# Shaping a nanobody against an acylphosphatase

The target is acylphosphatase from Actinomyces graevenitzii: MRGIHAYISGRVQGVGFRYSCHQEALKYQLSGSVRNLDDGRVEVWAAGDSALMARFITWLGHGPRWAHVTDVELRELSQVQTELLRRQGEFKYGN

The starting nanobody is: QVQLVESGGGLVQAGGSLRLSCAASGFDFSLSIMAWYRQAPGKEREWVAAILWGDGSTRYADSVKGRFTISRDNAKNTVYLQMNSLKPEDTAVYYCNVRYYDSSLKFLNYWGQGTQVTVSA

Here is the predicted structure of the unmutated complex.
Amino acid sequence: MRGIHAYISGRVQGVGFRYSCHQEALKYQLSGSVRNLDDGRVEVWAAGDSALMARFITWLGHGPRWAHVTDVELRELSQVQTELLRRQGEFKYGN
Amino acid sequence: QVQLVESGGGLVQAGGSLRLSCAASGFDFSLSIMAWYRQAPGKEREWVAAILWGDGSTRYADSVKGRFTISRDNAKNTVYLQMNSLKPEDTAVYYCNVRYYDSSLKFLNYWGQGTQVTVSA
């Protein structure tokens, strides 16, 4: 079980990133959220199985075909933070 | 130390085929995305295709979908771009690219030096 918090930079808003991120998260049964930030970045929170999380983290570095990701700032969450995200039981847009 | 060595470029007639190779070393492939980009004279570099190493899933730009295939050889740490039904519009320098996360989860990005592909009418 892993949790992550990430900021994704580049041409990542207005390109279907949030929709695609949500679909990838469902595919890997992850809980969390994705939202656009006012500074042009995308913010992601995710928690779930460690092996499936590795695939999701890899995908975040590319995004959908219309996106151009230039950077990902990623950190591991504590076990407490991971469990709180997992208890939400869904992957949300925005908040 | 990350190294990306492209090969396989050249001159080919329209309708023909080429296979590009990118031999890679110096990083953990399990969290990597390997990609091909191209740049024609006077244009911005554009993404062509990508492979997410872990599960082998592939992505393609619309302009090459159905004609180009990206693949990998895990034993040789090599990524290929098979280019079929080539058009003059495919003429460009093709760059191999890797993006990966190091052991500290820092996102890193490296480029090869490029290989020229020229498609004659």

The site spans a target helix (A54 to H62), the following loop, and a strand (T70 to L74). The binder's CDR1 and CDR2 loops meet the helix, while CDR3 bridges helix and strand.

All structures and binding outcomes here are computed, not measured. Numbering is sequential along each chain, and residues are the binder's unless labelled as the target's. Each mutant is built from the incumbent, the best design so far, and compared with it.

## CDR2 and the helix

Problem: Does the binder attach better after A50Y and L52I?

Solution: No, it is predicted to attach less well. A50 rests against target H62, and L52 against target T58 and W59. The mutant has no reliable placement, so crowding by tyrosine is only a guess.

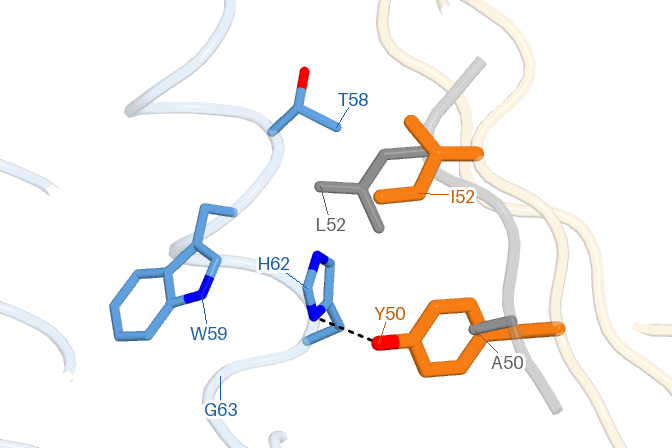
L52I and A50Y (old side chains gray, new orange) beside target T58, W59 and H62 (blue). In every panel, a dashed line is a polar contact in that particular model; the text follows the consensus of the predictions, so the two can differ.

## CDR3 and its neighbours

Problem: What do Y101D and F107L do to binding strength?

Solution: Predicted strength falls sharply, leaving no dependable pose. Y101 hydrogen-bonds to the target backbone at I57 and G61, while F107 covers target G61 and V69 to V72. Losing both rings probably strips away nonpolar packing.

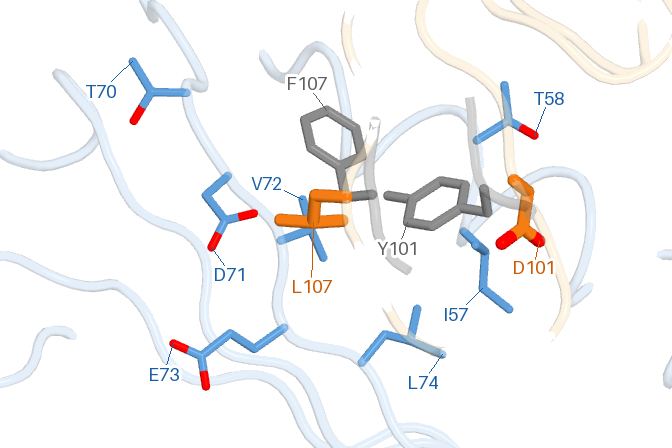
Y101D and F107L, overlaid on the incumbent's pose, near target I57 and V72.

Problem: Do L31Y, S32D, R59K and F107L hold the target more firmly?

Solution: No, far less firmly in the model. L31 normally touches target A54, and R59 forms a salt bridge with target E24. F107's ring goes again, but the cause is not isolated.

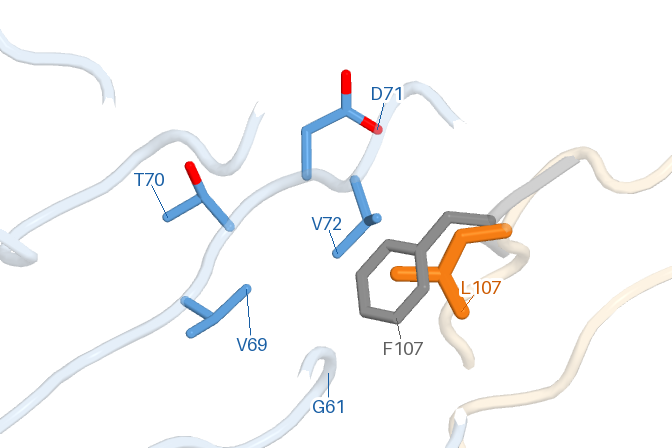
F107L overlaid near target G61 and V72.

Problem: Do R99L and F107R leave binding unchanged?

Solution: No, predicted binding plunges. Leucine's side chain cannot reproduce R99's hydrogen bonds to the target backbone at G61 and V69, and arginine puts a charge where F107's nonpolar ring sits.

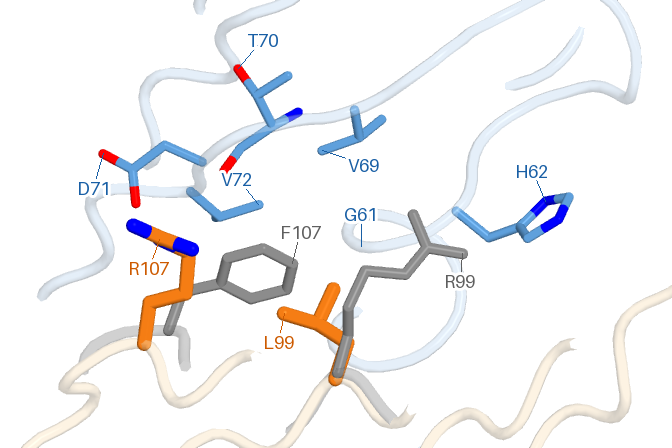
F107R and R99L overlaid near target G61, V69 and V72.

Problem: S30A, I33M, R99E and Y101K: good idea or bad?

Solution: Bad; computed binding drops steeply. S30 only grazes the helix, but I33 lies against target T58, G61 and H62. Glutamate cannot donate hydrogen bonds as R99 does, which may compound the loss of Y101's ring.

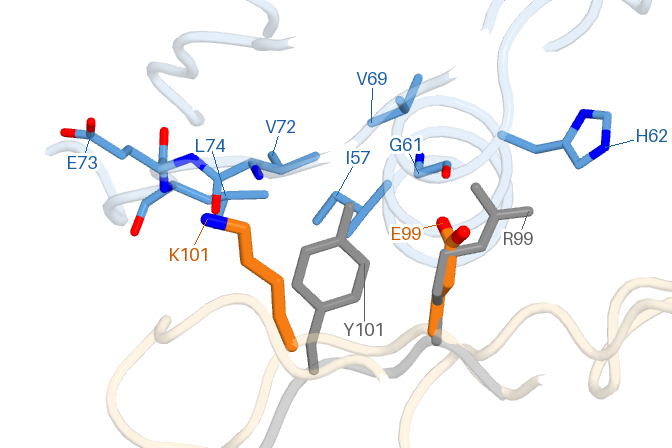
Y101K and R99E overlaid near target I57, G61 and V69.

Problem: Is attachment better after I33L, D55L, R59Y and Y101D?

Solution: No, it is predicted to be much poorer. The mutations remove charges beside target R55 (from D55) and target E24 (from R59). They also put aspartate where Y101 meets nonpolar target I57 and V72, a likely mismatch.

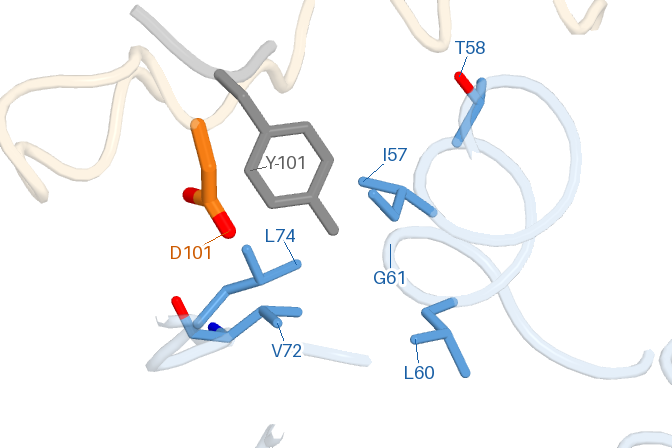
Y101D overlaid near target I57, G61 and V72.

Problem: How do S32E, A50L, Y101L and F107M affect binding strength?

Solution: Modelled strength decreases greatly. Positions 101 and 107, both facing target V72, stay hydrophobic but lose their rings. Flat shape may matter, although the other mutations could be responsible.

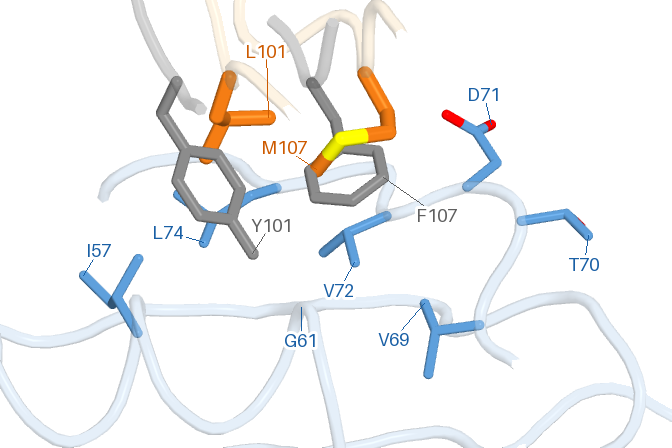
F107M and Y101L overlaid near target I57, G61 and V72.

## Across the helix and strand

Problem: Is the target bound more firmly with L31Y, S32M, I33V and L105F?

Solution: No, the predicted grip is far looser. Valine shortens I33 against the helix, while rings enlarge L31 beside target A54 and L105 beside target L74 and E76. Gaps or crowding could result.

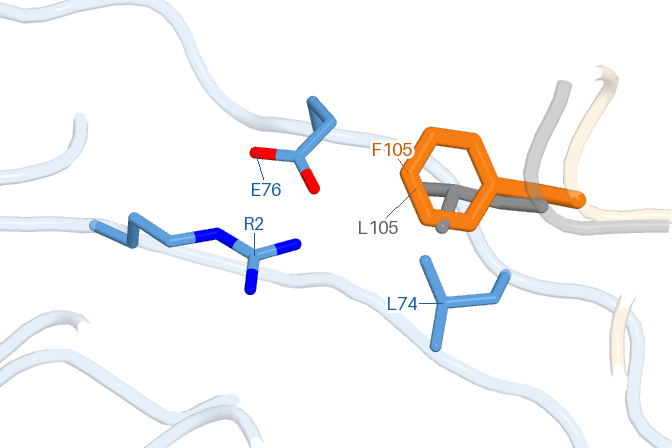
L105F beside target R2, L74 and E76.

Problem: Does binding stay the same with L52F, R59T, R99G and Y101D?

Solution: No, computed binding goes far down. The side chains of R99 and Y101 both bond to target G61's backbone, and replacing them together plausibly unmoors CDR3, whatever the CDR2 changes add.

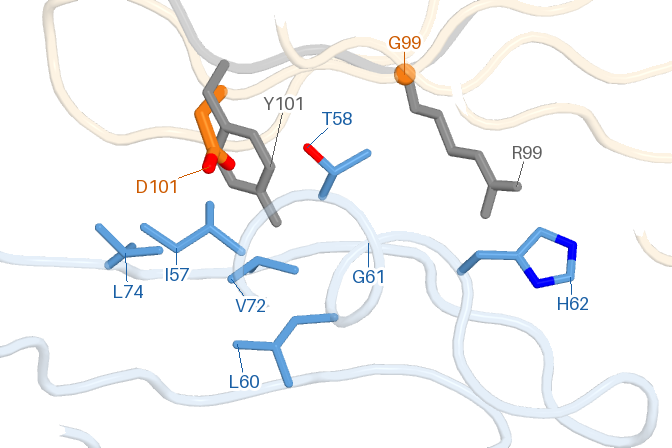
Y101D and R99G overlaid near target I57 and G61.

Problem: L31M with N109K: good or bad for binding?

Solution: Good; predicted affinity rises, and this mutant becomes the incumbent. M31 keeps leucine's contact with target A54 and also reaches target I57. K109 hydrogen-bonds to target T70's backbone, whereas N109 has no steady partner. Longer, flexible side chains seem to help, though neither earns separate credit. Meanwhile, R59 loses its salt bridge to target E24, and F107 leaves target T70.

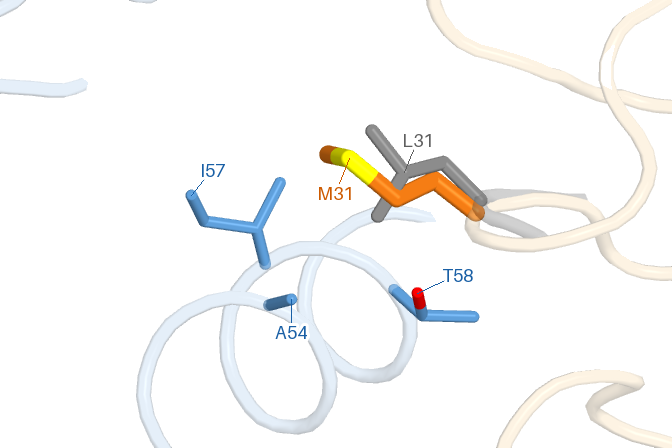
L31M beside target A54, I57 and T58.

Problem: Do S32V, R59D, Y101F and L105V improve attachment?

Solution: No, modelled attachment is far weaker, with no trustworthy pose. R59, now against target H62, reverses charge, Y101 loses its hydroxyl, and L105 shrinks beside target L74. Any of these might contribute.

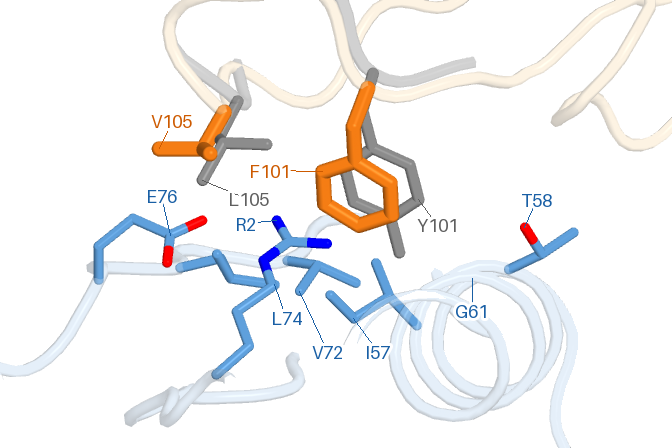
Y101F and L105V beside target I57, V72 and L74.

Problem: What is the impact of S30K, R59G, Y101R and F107G?

Solution: Predicted binding strength drops heavily. Glycines erase the side chains lying on target H62 (R59) and target G61, D71 and V72 (F107). Arginine probably suits Y101's nonpolar surroundings poorly.

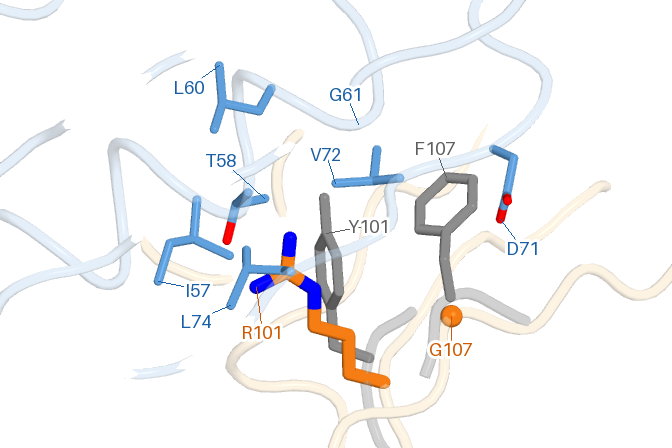
Y101R and F107G overlaid near target I57, D71 and V72.

Problem: Do S32G and Y101W give a firmer hold?

Solution: No, the computed hold is much weaker. Y101 fits against target I57, V72 and L74, where tryptophan may be too bulky. S32 merely brushes target T58, but glycine could loosen CDR1.

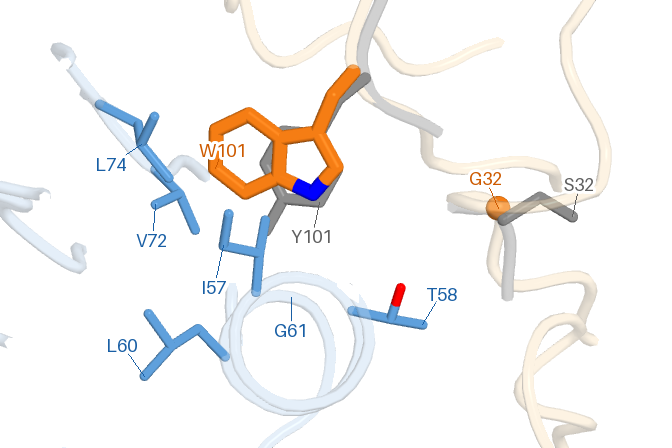
Y101W and S32G beside target I57, T58 and V72.

Problem: Is binding unaffected by Y101K and L105F?

Solution: No, it falls a long way in the prediction. Y101 and L105 both touch target L74, and a charge beside a bulkier neighbour may spoil that hydrophobic cluster.

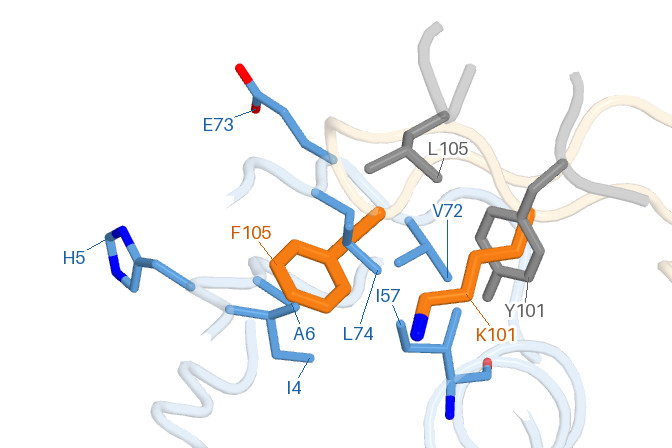
Y101K and L105F overlaid near target I57, V72 and L74.

Problem: S32Y plus A50L: good move or bad?

Solution: Bad; expected binding drops sharply. S32 and A50 only skim target T58 and H62 respectively, so lost contacts explain little. Perhaps larger side chains lack room.

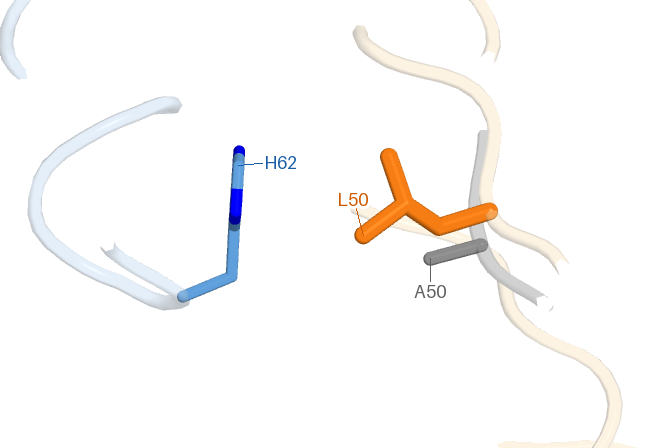
A50L beside target H62.

Problem: Does the binder attach better with S32P, R59L, Y101R and K109Q?

Solution: No, far less well in the model. Y101's ring disappears, as does the lysine that bonds to target T70's backbone. Proline may also distort CDR1.

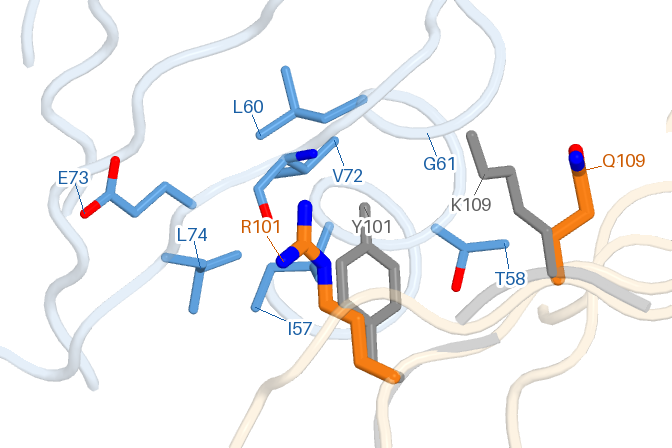
Y101R and K109Q overlaid near target I57, G61 and V72.

## Around target G61 and H62

Problem: How does binding strength respond to S30E, M31F, I33L and F107Y?

Solution: It is predicted to decrease greatly. M31 and I33 both change shape against the helix, while F107 gains a hydroxyl near target G61. Without a credible pose, their effects cannot be separated.

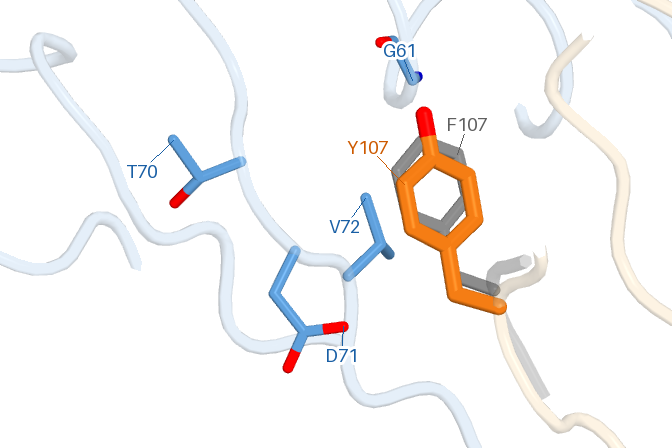
F107Y overlaid near target G61, D71 and V72.

Problem: Do R59K and L105F leave the target more firmly bound?

Solution: No, far less firmly by prediction. Lysine keeps R59's charge but lacks its flat guanidinium group for lying against target H62. Alternatively, phenylalanine may fit poorly where L105 meets target L74 and E76.

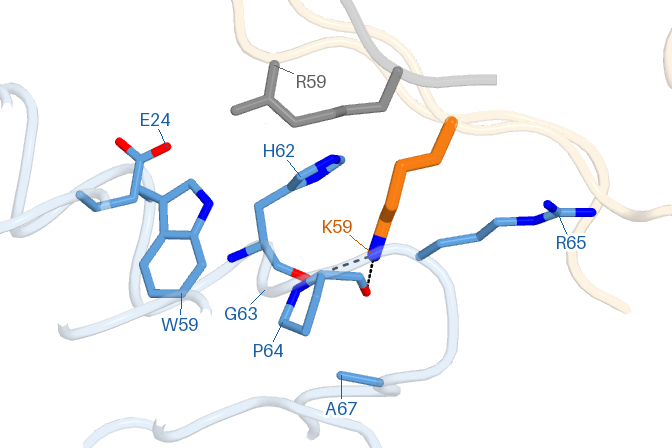
R59K beside target E24, H62 and P64.

Problem: Do L52I, G54S, Y101F and F107Y leave binding unchanged?

Solution: No, predicted binding goes up greatly, making this the new incumbent. F101 gives up tyrosine's hydrogen bonds and nestles against target I57, T58, G61 and V72. Y107 now bonds to target G61's backbone and extends its packing to target V69 and T70. In effect, the hydroxyl moves between rings.

I52 trades target T58 and W59 for target H62, and S54 grazes target R55 where glycine has no steady contact. Elsewhere, R59 gains hydrogen bonds to target H62 and the backbone of target G63 and P64, while L105 leaves target E76. L52I, Y101F and F107Y each appear in losing mutants too, so their value probably depends on the accompanying changes.

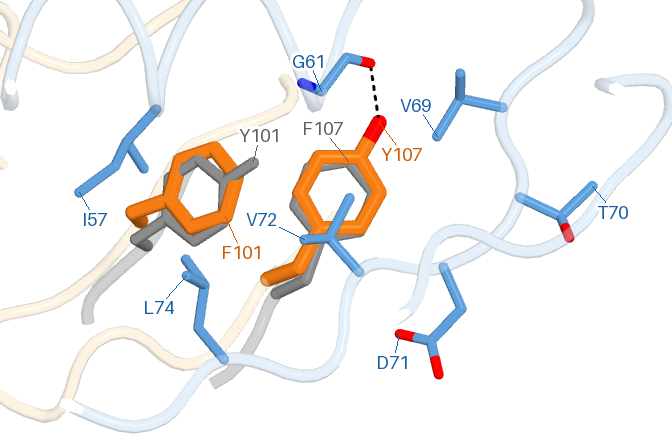
Y101F and F107Y beside target I57, G61 and V72.

## The whole interface

The best design carries L31M, L52I, G54S, Y101F, F107Y and N109K. Its interface is confidently modelled, and its predicted binding far exceeds the starting nanobody's.

Its sequence is: QVQLVESGGGLVQAGGSLRLSCAASGFDFSMSIMAWYRQAPGKEREWVAAIIWSDGSTRYADSVKGRFTISRDNAKNTVYLQMNSLKPEDTAVYYCNVRYFDSSLKYLKYWGQGTQVTVSA

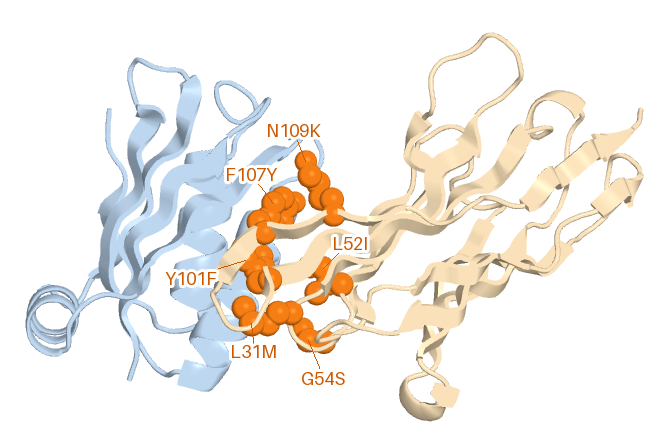
The final complex, with the target pale blue, the binder pale orange and changed side chains as orange spheres.

## What this target wants

The predictions favor aromatic rings at 101 and 107 across target I57, G61 and V72, best as phenylalanine and tyrosine respectively. Around them, they favor nonaromatic hydrophobic residues: M31, I33 and I52 on the helix, and L105 on the strand. The long hydrogen-bond donors R59, R99 and K109 reach the target's backbone, while framework D62 pairs with target R65.

The predictions disfavor designs with charge or tryptophan at 101, no ring at 107, rings at 31 or 105, bulk at 50, or replacements for S32, I33, R59 or R99. Every mutant combines several mutations, so these warnings describe patterns rather than isolated effects.